The target is a ChrR-like cupin domain-containing protein, or possibly one domain of it. Its site is a largely hydrophobic face of β-strands and neighbouring loops, which a 91-residue minibinder meets mainly with one strand and one helix.

Target sequence: MVEKILNWDEEAGVSTRMLKFPPGVETSEVIFHDFWEEVFILEGELHDKSISTTFTGGMYACRPPGMPHGPYISPIGCTTFEVRYYRK

Starting binder: GKKKMYFEFEFDKDSLKDVKGLIEFLEKELKEVEKEVEEGDEDDEEELFRELRALLVLVKFGLIMFDVSEEEREILRKLKRRILKGLRKVN

Backbone model:
Amino acid sequence: MVEKILNWDEEAGVSTRMLKFPPGVETSEVIFHDFWEEVFILEGELHDKSISTTFTGGMYACRPPGMPHGPYISPIGCTTFEVRYYRK
Amino acid sequence: GKKKMYFEFEFDKDSLKDVKGLIEFLEKELKEVEKEVEEGDEDDEEELFRELRALLVLVKFGLIMFDVSEEEREILRKLKRRILKGLRKVN
Repeated sequence: MVEKILNWDEEAGVSTRMLKFPPGVETSEVIFHDFWEEVFILEGELHDKSISTTFTGGMYACRPPGMPHGPYISPIGCTTFEVRYYRK
Repeated sequence: GKKKMYFEFEFDKDSLKDVKGLIEFLEKELKEVEKEVEEGDEDDEEELFRELRALLVLVKFGLIMFDVSEEEREILRKLKRRILKGLRKVN
């Protein structure tokens, strides 16, 4: 898995990144965040075991704070565009 | 149906292959969302907020990931301003 930070604003708590999951990736952890996380699937497939859902290119998902997500499986690989923010 | 703990939308990925398709998609969807915002149904405010956020993410995607012309950049900036106006109305 490769991460590229595209924008970061520490004061506002906003960040934008791309993630690239190589073909065959399988992660082992369930993840929790205290921020809102928006994910736009650019290409490929990403299966999220916590919610039994496979996301494919063209899909958008918004994870609220505290939502369990992962572990991930991506047999064909996946590229995502992600925005993280705090809502007042 | 079973309530999801997260919001999701599915976009037409063919419309998102290049900046021209992205702009056309955004203009169409934003016009519809703006109409709903102006109609002022309080029961829909969270859904409208999520839709506007999704469109904002697509504008950011367009500005960062495509090699946009000055004209296309200006269109995307105007779309961003319209989205932010909508967010202020429903937030």

Every structure and binding effect here is computed, not measured. Substituted residues belong to the binder, and the partners they touch belong to the target.

The first design has leucine in place of Tyr6, lysine for Glu10 and lysine for Arg50. Tyr6 touches Ile51, Phe55, Ala61 and Met67, Glu10 touches Met59, and Arg50 meets Trp36 and Cys62 while hydrogen-bonding to Tyr85. The combination is predicted to impair binding. Leucine retains only Phe55 and Met67, and Lys50 merely grazes Tyr60, so thinner packing may be responsible.

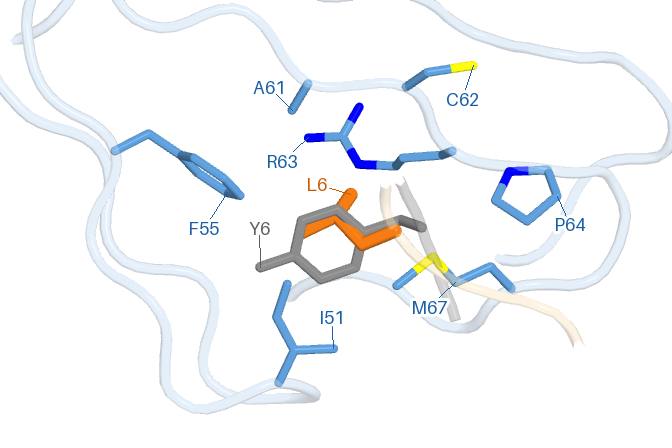
Leucine in place of Tyr6 near Ile51, Phe55 and Met67, with the old side chain gray, the new one orange and target residues blue. Here and below, any dashes link polar atoms that lie close in one sampled model; some don't hold up in repeat predictions, and the text doesn't count them.

Again from the start, tyrosine replaces strand residue Phe9, while tryptophan replaces Ala54 and threonine Lys60 in the helix. Phe9 and Ala54 touch the target's Tyr60, and Lys60 touches Phe81. This is expected to hurt badly. No reliable pose emerges; perhaps tryptophan cannot fit where alanine sits.

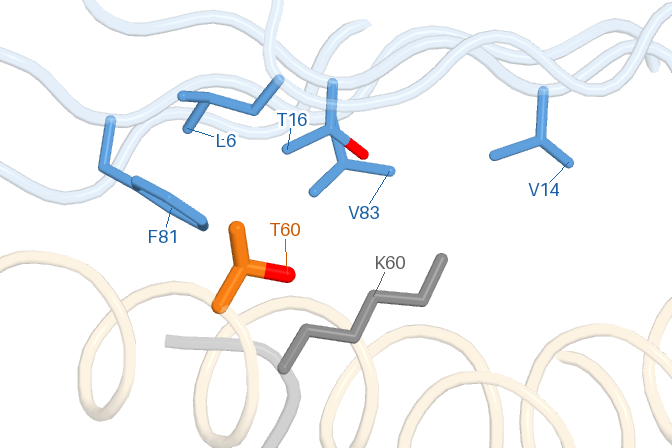
Threonine in place of Lys60, near the target's Thr16, Phe81 and Val83.

Next come leucines in place of Phe11 and Phe61, and proline for Ile64. Both phenylalanines touch Phe40, with Phe11 also reaching Tyr60 and Phe61 reaching Leu42 and Phe81; Ile64 meets the target's Leu6 and Phe81. Predicted binding suffers. Leu11 loses Tyr60, and Pro64 has no stable partner, possibly because proline distorts the helix.

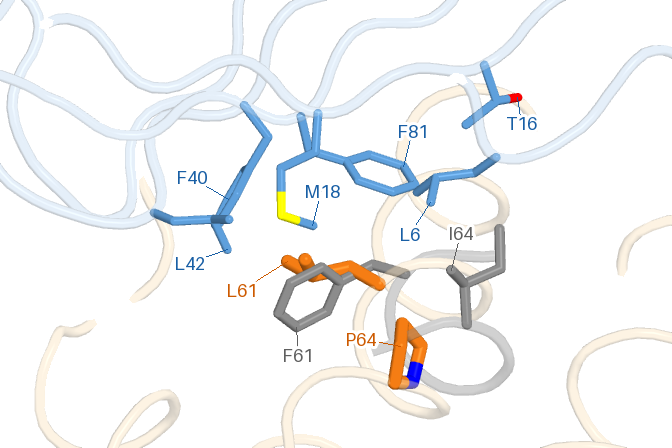
Leucine for Phe61 and proline for Ile64, near the target's Phe40, Leu42 and Phe81.

Another design puts threonine in place of loop residue Tyr6, phenylalanine for Leu16, which touches Phe40, and aspartate for Glu46, which forms a salt bridge with Arg87. Binding is predicted to be greatly impaired. Threonine keeps only Phe55, and the salt bridge disappears. Binder Phe7 also switches its backbone hydrogen bond from Cys62 to Tyr60, suggesting that the strand slips.

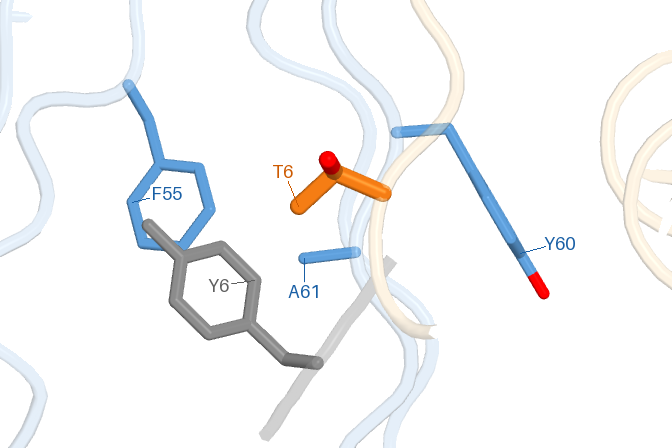
Threonine in place of Tyr6 near Phe55, Tyr60 and Ala61, with the old binder laid onto the new pose.

Arginine then replaces Glu8, methionine Phe49 and valine Ala54, residues that touch Ala61, Arg87 and Tyr60 respectively. The expected harm is large, and the complex cannot be placed reliably. Enlarging Ala54 again coincides with a lost pose, hinting at little room there.

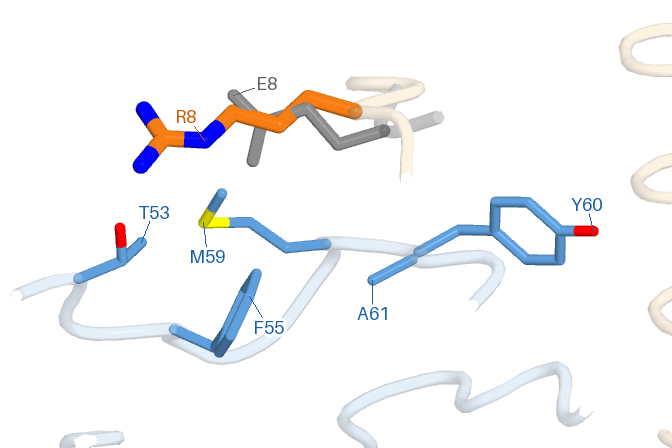
Arginine in place of Glu8 near Phe55, Met59 and Ala61, with the variant laid onto the earlier pose.

The following design has leucine in place of Phe9, arginine for Leu58 and tryptophan for Phe61, altering contacts with Tyr60, Phe40 and the Phe40–Leu42–Phe81 patch. It is expected to hurt severely. Leu9 keeps its backbone bond to Tyr60 but loses the packing, and Arg58 brings a charge against Phe40, probably a poor match.

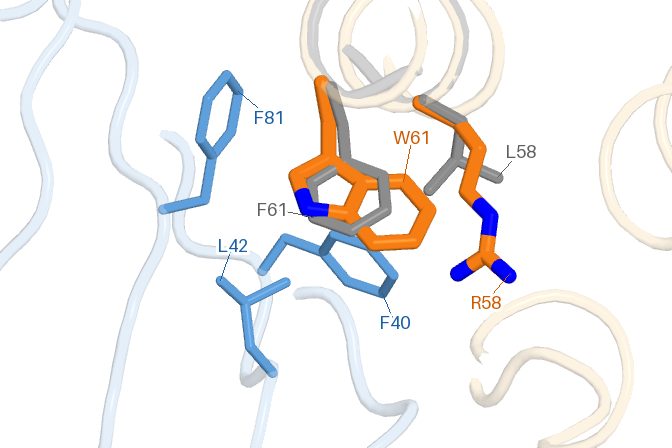
Tryptophan for Phe61 and arginine for Leu58, beside the target's Phe40, Leu42 and Phe81.

Arginines now replace Glu46, the partner of Arg87, and Lys60, beside Phe81, while leucine replaces Phe61 on the hydrophobic patch. Predicted binding is about unchanged. The pose shifts, the strand changes register and the salt bridge goes, but Arg60 hydrogen-bonds to Thr16 and touches Val83, perhaps compensating. The starting binder remains the current lead.

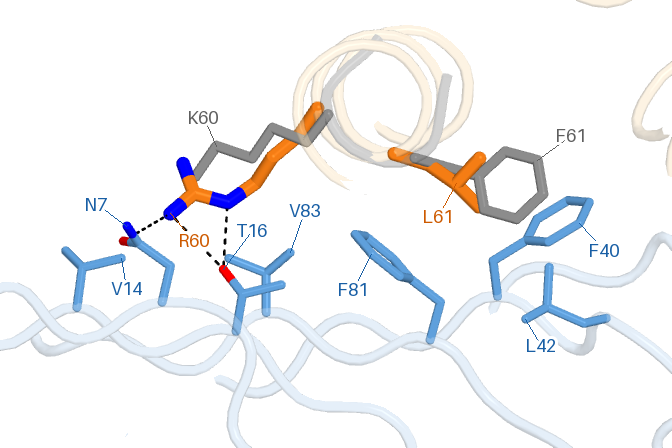
Arginine for Lys60 and leucine for Phe61, near the target's Thr16, Phe81 and Val83.

Leucine in place of Tyr6, beside Phe55 and Met67, returns with valine for Phe61 on the patch and asparagine for Leu84, which has no lasting target contact. Together they are predicted to improve binding greatly, and this becomes the current lead. Binder Leu6 now meets Arg63 and Met67, Val61 keeps all three patch contacts, and binder Lys3 gains Trp36. The loop may settle better, but the same leucine appeared in a weaker design, and no single substitution can take credit.

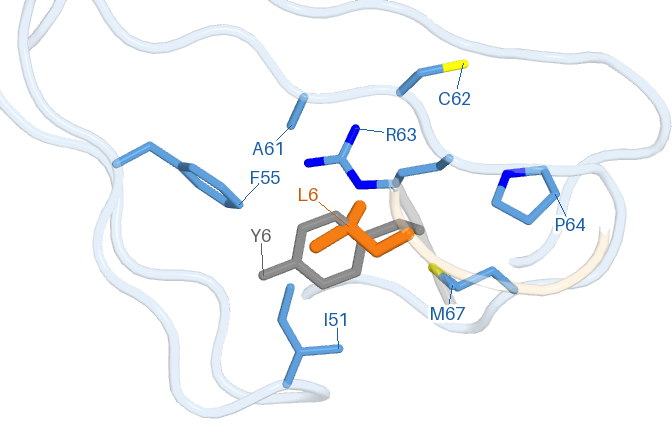
Leucine in place of Tyr6, near the target's Phe55, Arg63 and Met67.

On this lead, leucine replaces Glu10, beside Met59, isoleucine replaces Glu46, paired with Arg87, and histidine replaces Arg53, which touches Tyr85 and forms a salt bridge with Glu38. A large predicted impairment follows. Ile46 reaches Trp36 and Arg87, but both salt bridges vanish. Histidine, shorter and mostly neutral, probably serves Glu38 poorly.

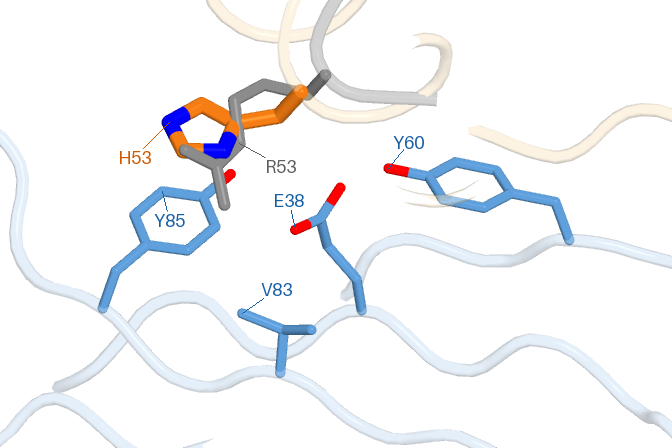
Histidine in place of Arg53, near the target's Glu38 and Tyr85.

The next design has isoleucine in place of Glu8, methionine for Phe9 and leucine for Ile64. The old residues touch Ala61, Tyr60, and Met18 with Phe81, respectively. This is expected to help, and it becomes the current lead. Ile8 brushes Thr53, Phe55 and Met59 through Ala61, a mostly nonpolar surface that plausibly suits it better than glutamate. Met9 preserves the Tyr60 contacts, and Leu64 meets the target's Leu6 and Phe81.

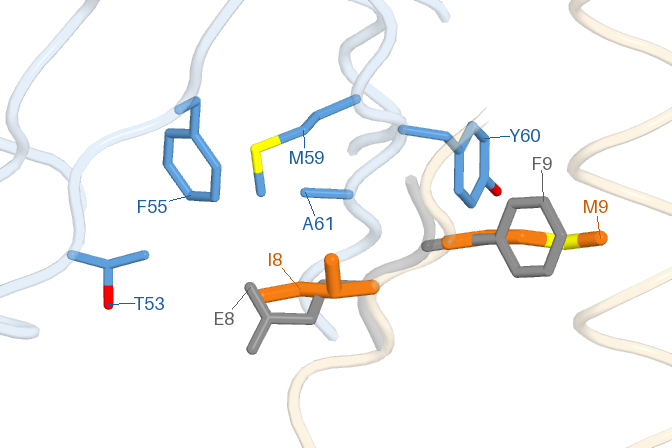
Isoleucine for Glu8 and methionine for Phe9, near the target's Phe55, Met59, Tyr60 and Ala61.

Asparagine then replaces Lys4, which skims Pro64 and Met67, lysine replaces Glu10, beside Met59, and valine replaces Met65, against Met18 and Phe81. Little change in binding is expected, so the lead stands. Asn4 and Lys10 keep the same partners, while Val65 gives up Met18, suggesting that contact is dispensable.

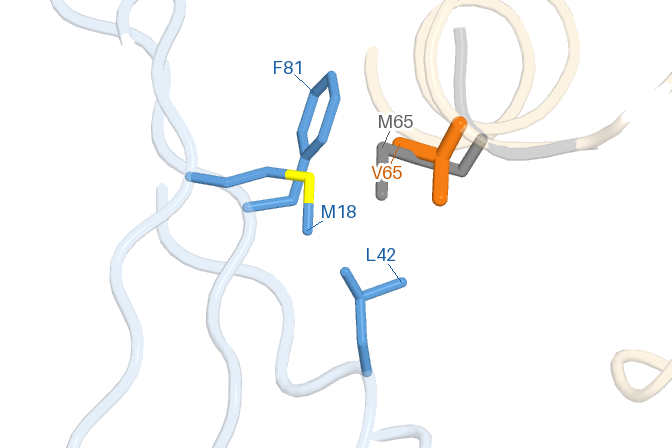
Valine in place of Met65, near the target's Met18, Leu42 and Phe81.

Methionine in place of Phe49, lysine for Arg53 and tyrosine for Leu58 alter the contacts with Arg87, Glu38 and Phe40. The prediction is sharply impaired binding. Met49 moves to Lys88, Tyr58 stays against Phe40, and Lys53 retains only Tyr85. Both salt bridges are lost, so positive charge alone seems insufficient at position 53.

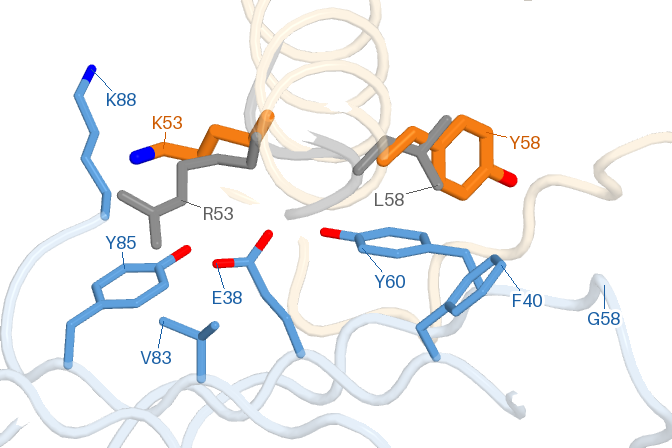
Lysine for Arg53 and tyrosine for Leu58, near the target's Glu38, Phe40 and Tyr85.

Another design substitutes arginine for Phe7, tyrosine for Phe11 and glutamine for Phe49. The first two touch Tyr60, Phe11 also touches Phe40, and Phe49 lies against Arg87. This is expected to hurt greatly. Backbone bonds survive and Gln49 hydrogen-bonds to Arg87, but Arg7 loses Tyr60 and Tyr11 loses Phe40. Strand pairing apparently needs hydrophobic support.

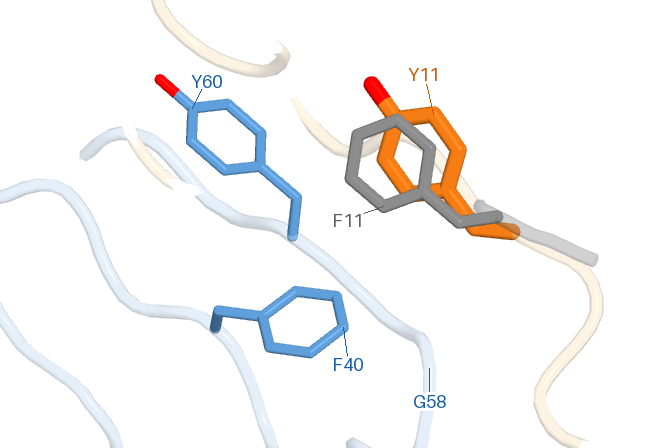
Tyrosine in place of Phe11, near the target's Phe40, Gly58 and Tyr60.

Tyrosine now replaces Lys3, which touches Trp36 and Arg87, methionine replaces Leu16, beside Phe40, and glutamate replaces Phe49, beside Arg87. Binding is predicted to weaken. Tyr3 finds no stable partner and Met16 only brushes Phe40. Glu49 forms a salt bridge with Arg87 as binder Glu46 loses its own, probably a mere exchange that sacrifices aromatic packing.

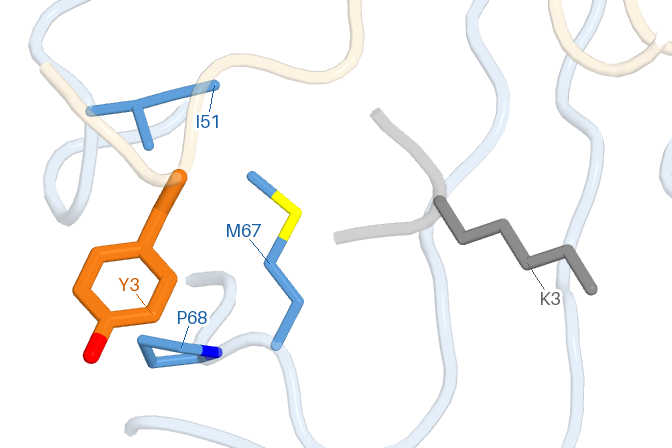
Tyrosine in place of Lys3 near Ile51, Met67 and Pro68, with the old binder laid onto the new pose.

Tyrosines replace Phe49, against Arg87, and Val61, now touching only Phe81, while valine replaces Leu64, beside the target's Leu6 and Phe81. Predicted binding holds about level. Tyr49 and Val64 keep their partners, and Tyr61 adds Phe40 and Leu42, but binder Met9 and Met65 lose packing, perhaps offsetting that gain.

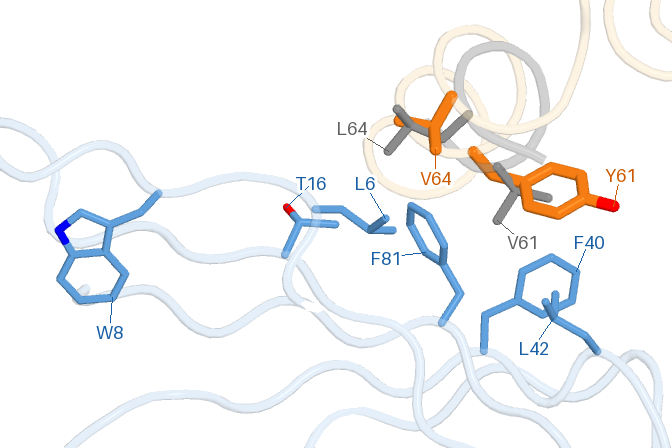
Tyrosine for Val61 and valine for Leu64, near the target's Leu6, Phe40, Leu42 and Phe81.

Arginine in place of Lys3, isoleucine for Leu16 and tryptophan for Phe49 change the side chains facing Trp36, Phe40 and Arg87. They are expected neither to help nor to hurt appreciably. Their old contacts persist and Trp49 adds Trp36 and Tyr85, so these conservative substitutions seem tolerated.

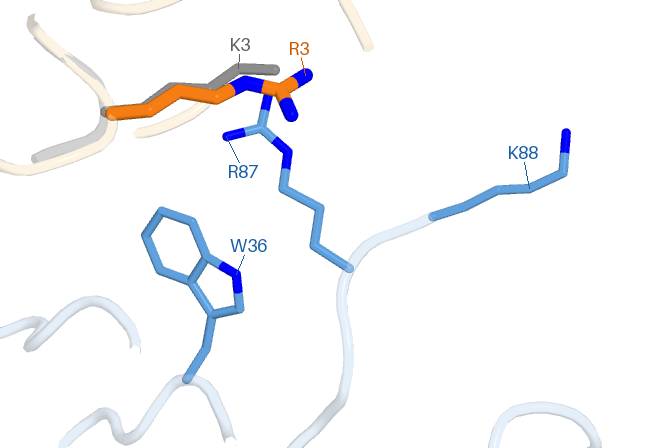
Arginine in place of Lys3, near the target's Trp36, Arg87 and Lys88.

The best design overall therefore carries Leu6, Ile8, Met9, Val61, Leu64 and Asn84. It has a confidently modelled interface and is predicted to bind far better than the start.

Its sequence: GKKKMLFIMEFDKDSLKDVKGLIEFLEKELKEVEKEVEEGDEDDEEELFRELRALLVLVKVGLLMFDVSEEEREILRKLKRRINKGLRKVN

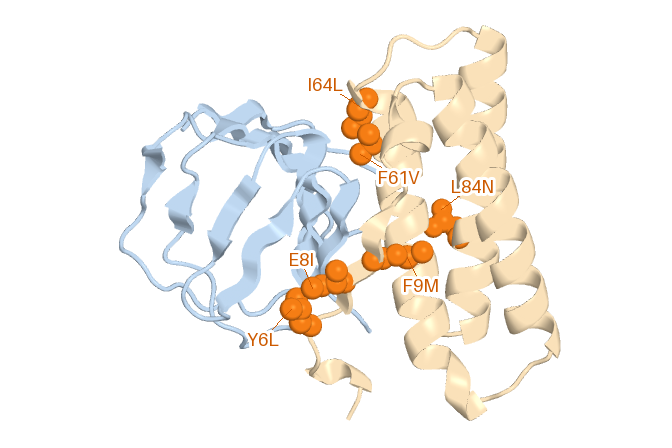
The whole final complex, with the target pale blue, the binder pale orange and side chains that differ from the start as orange spheres.

Although substitutions were only tested in groups, the predictions favor a binder strand paired with the target's Gly58, Tyr60 and Cys62, carrying phenylalanines at 7 and 11 and nonpolar residues at 8 and 9. In the helix, they favor Arg53 against Glu38, a small Ala54 against Tyr60, Leu58 against Phe40, and an aromatic ring at 49 against Arg87, with Glu46 a useful but not indispensable partner for that arginine. Positions 61, 64 and 65 accept varied hydrophobic side chains around the target's Phe81, and leucine suits position 6 in the best design. They argue against enlarging position 54, charge or extra bulk at 58, proline at 64, and giving up the arginine at 53 or the ring at 49.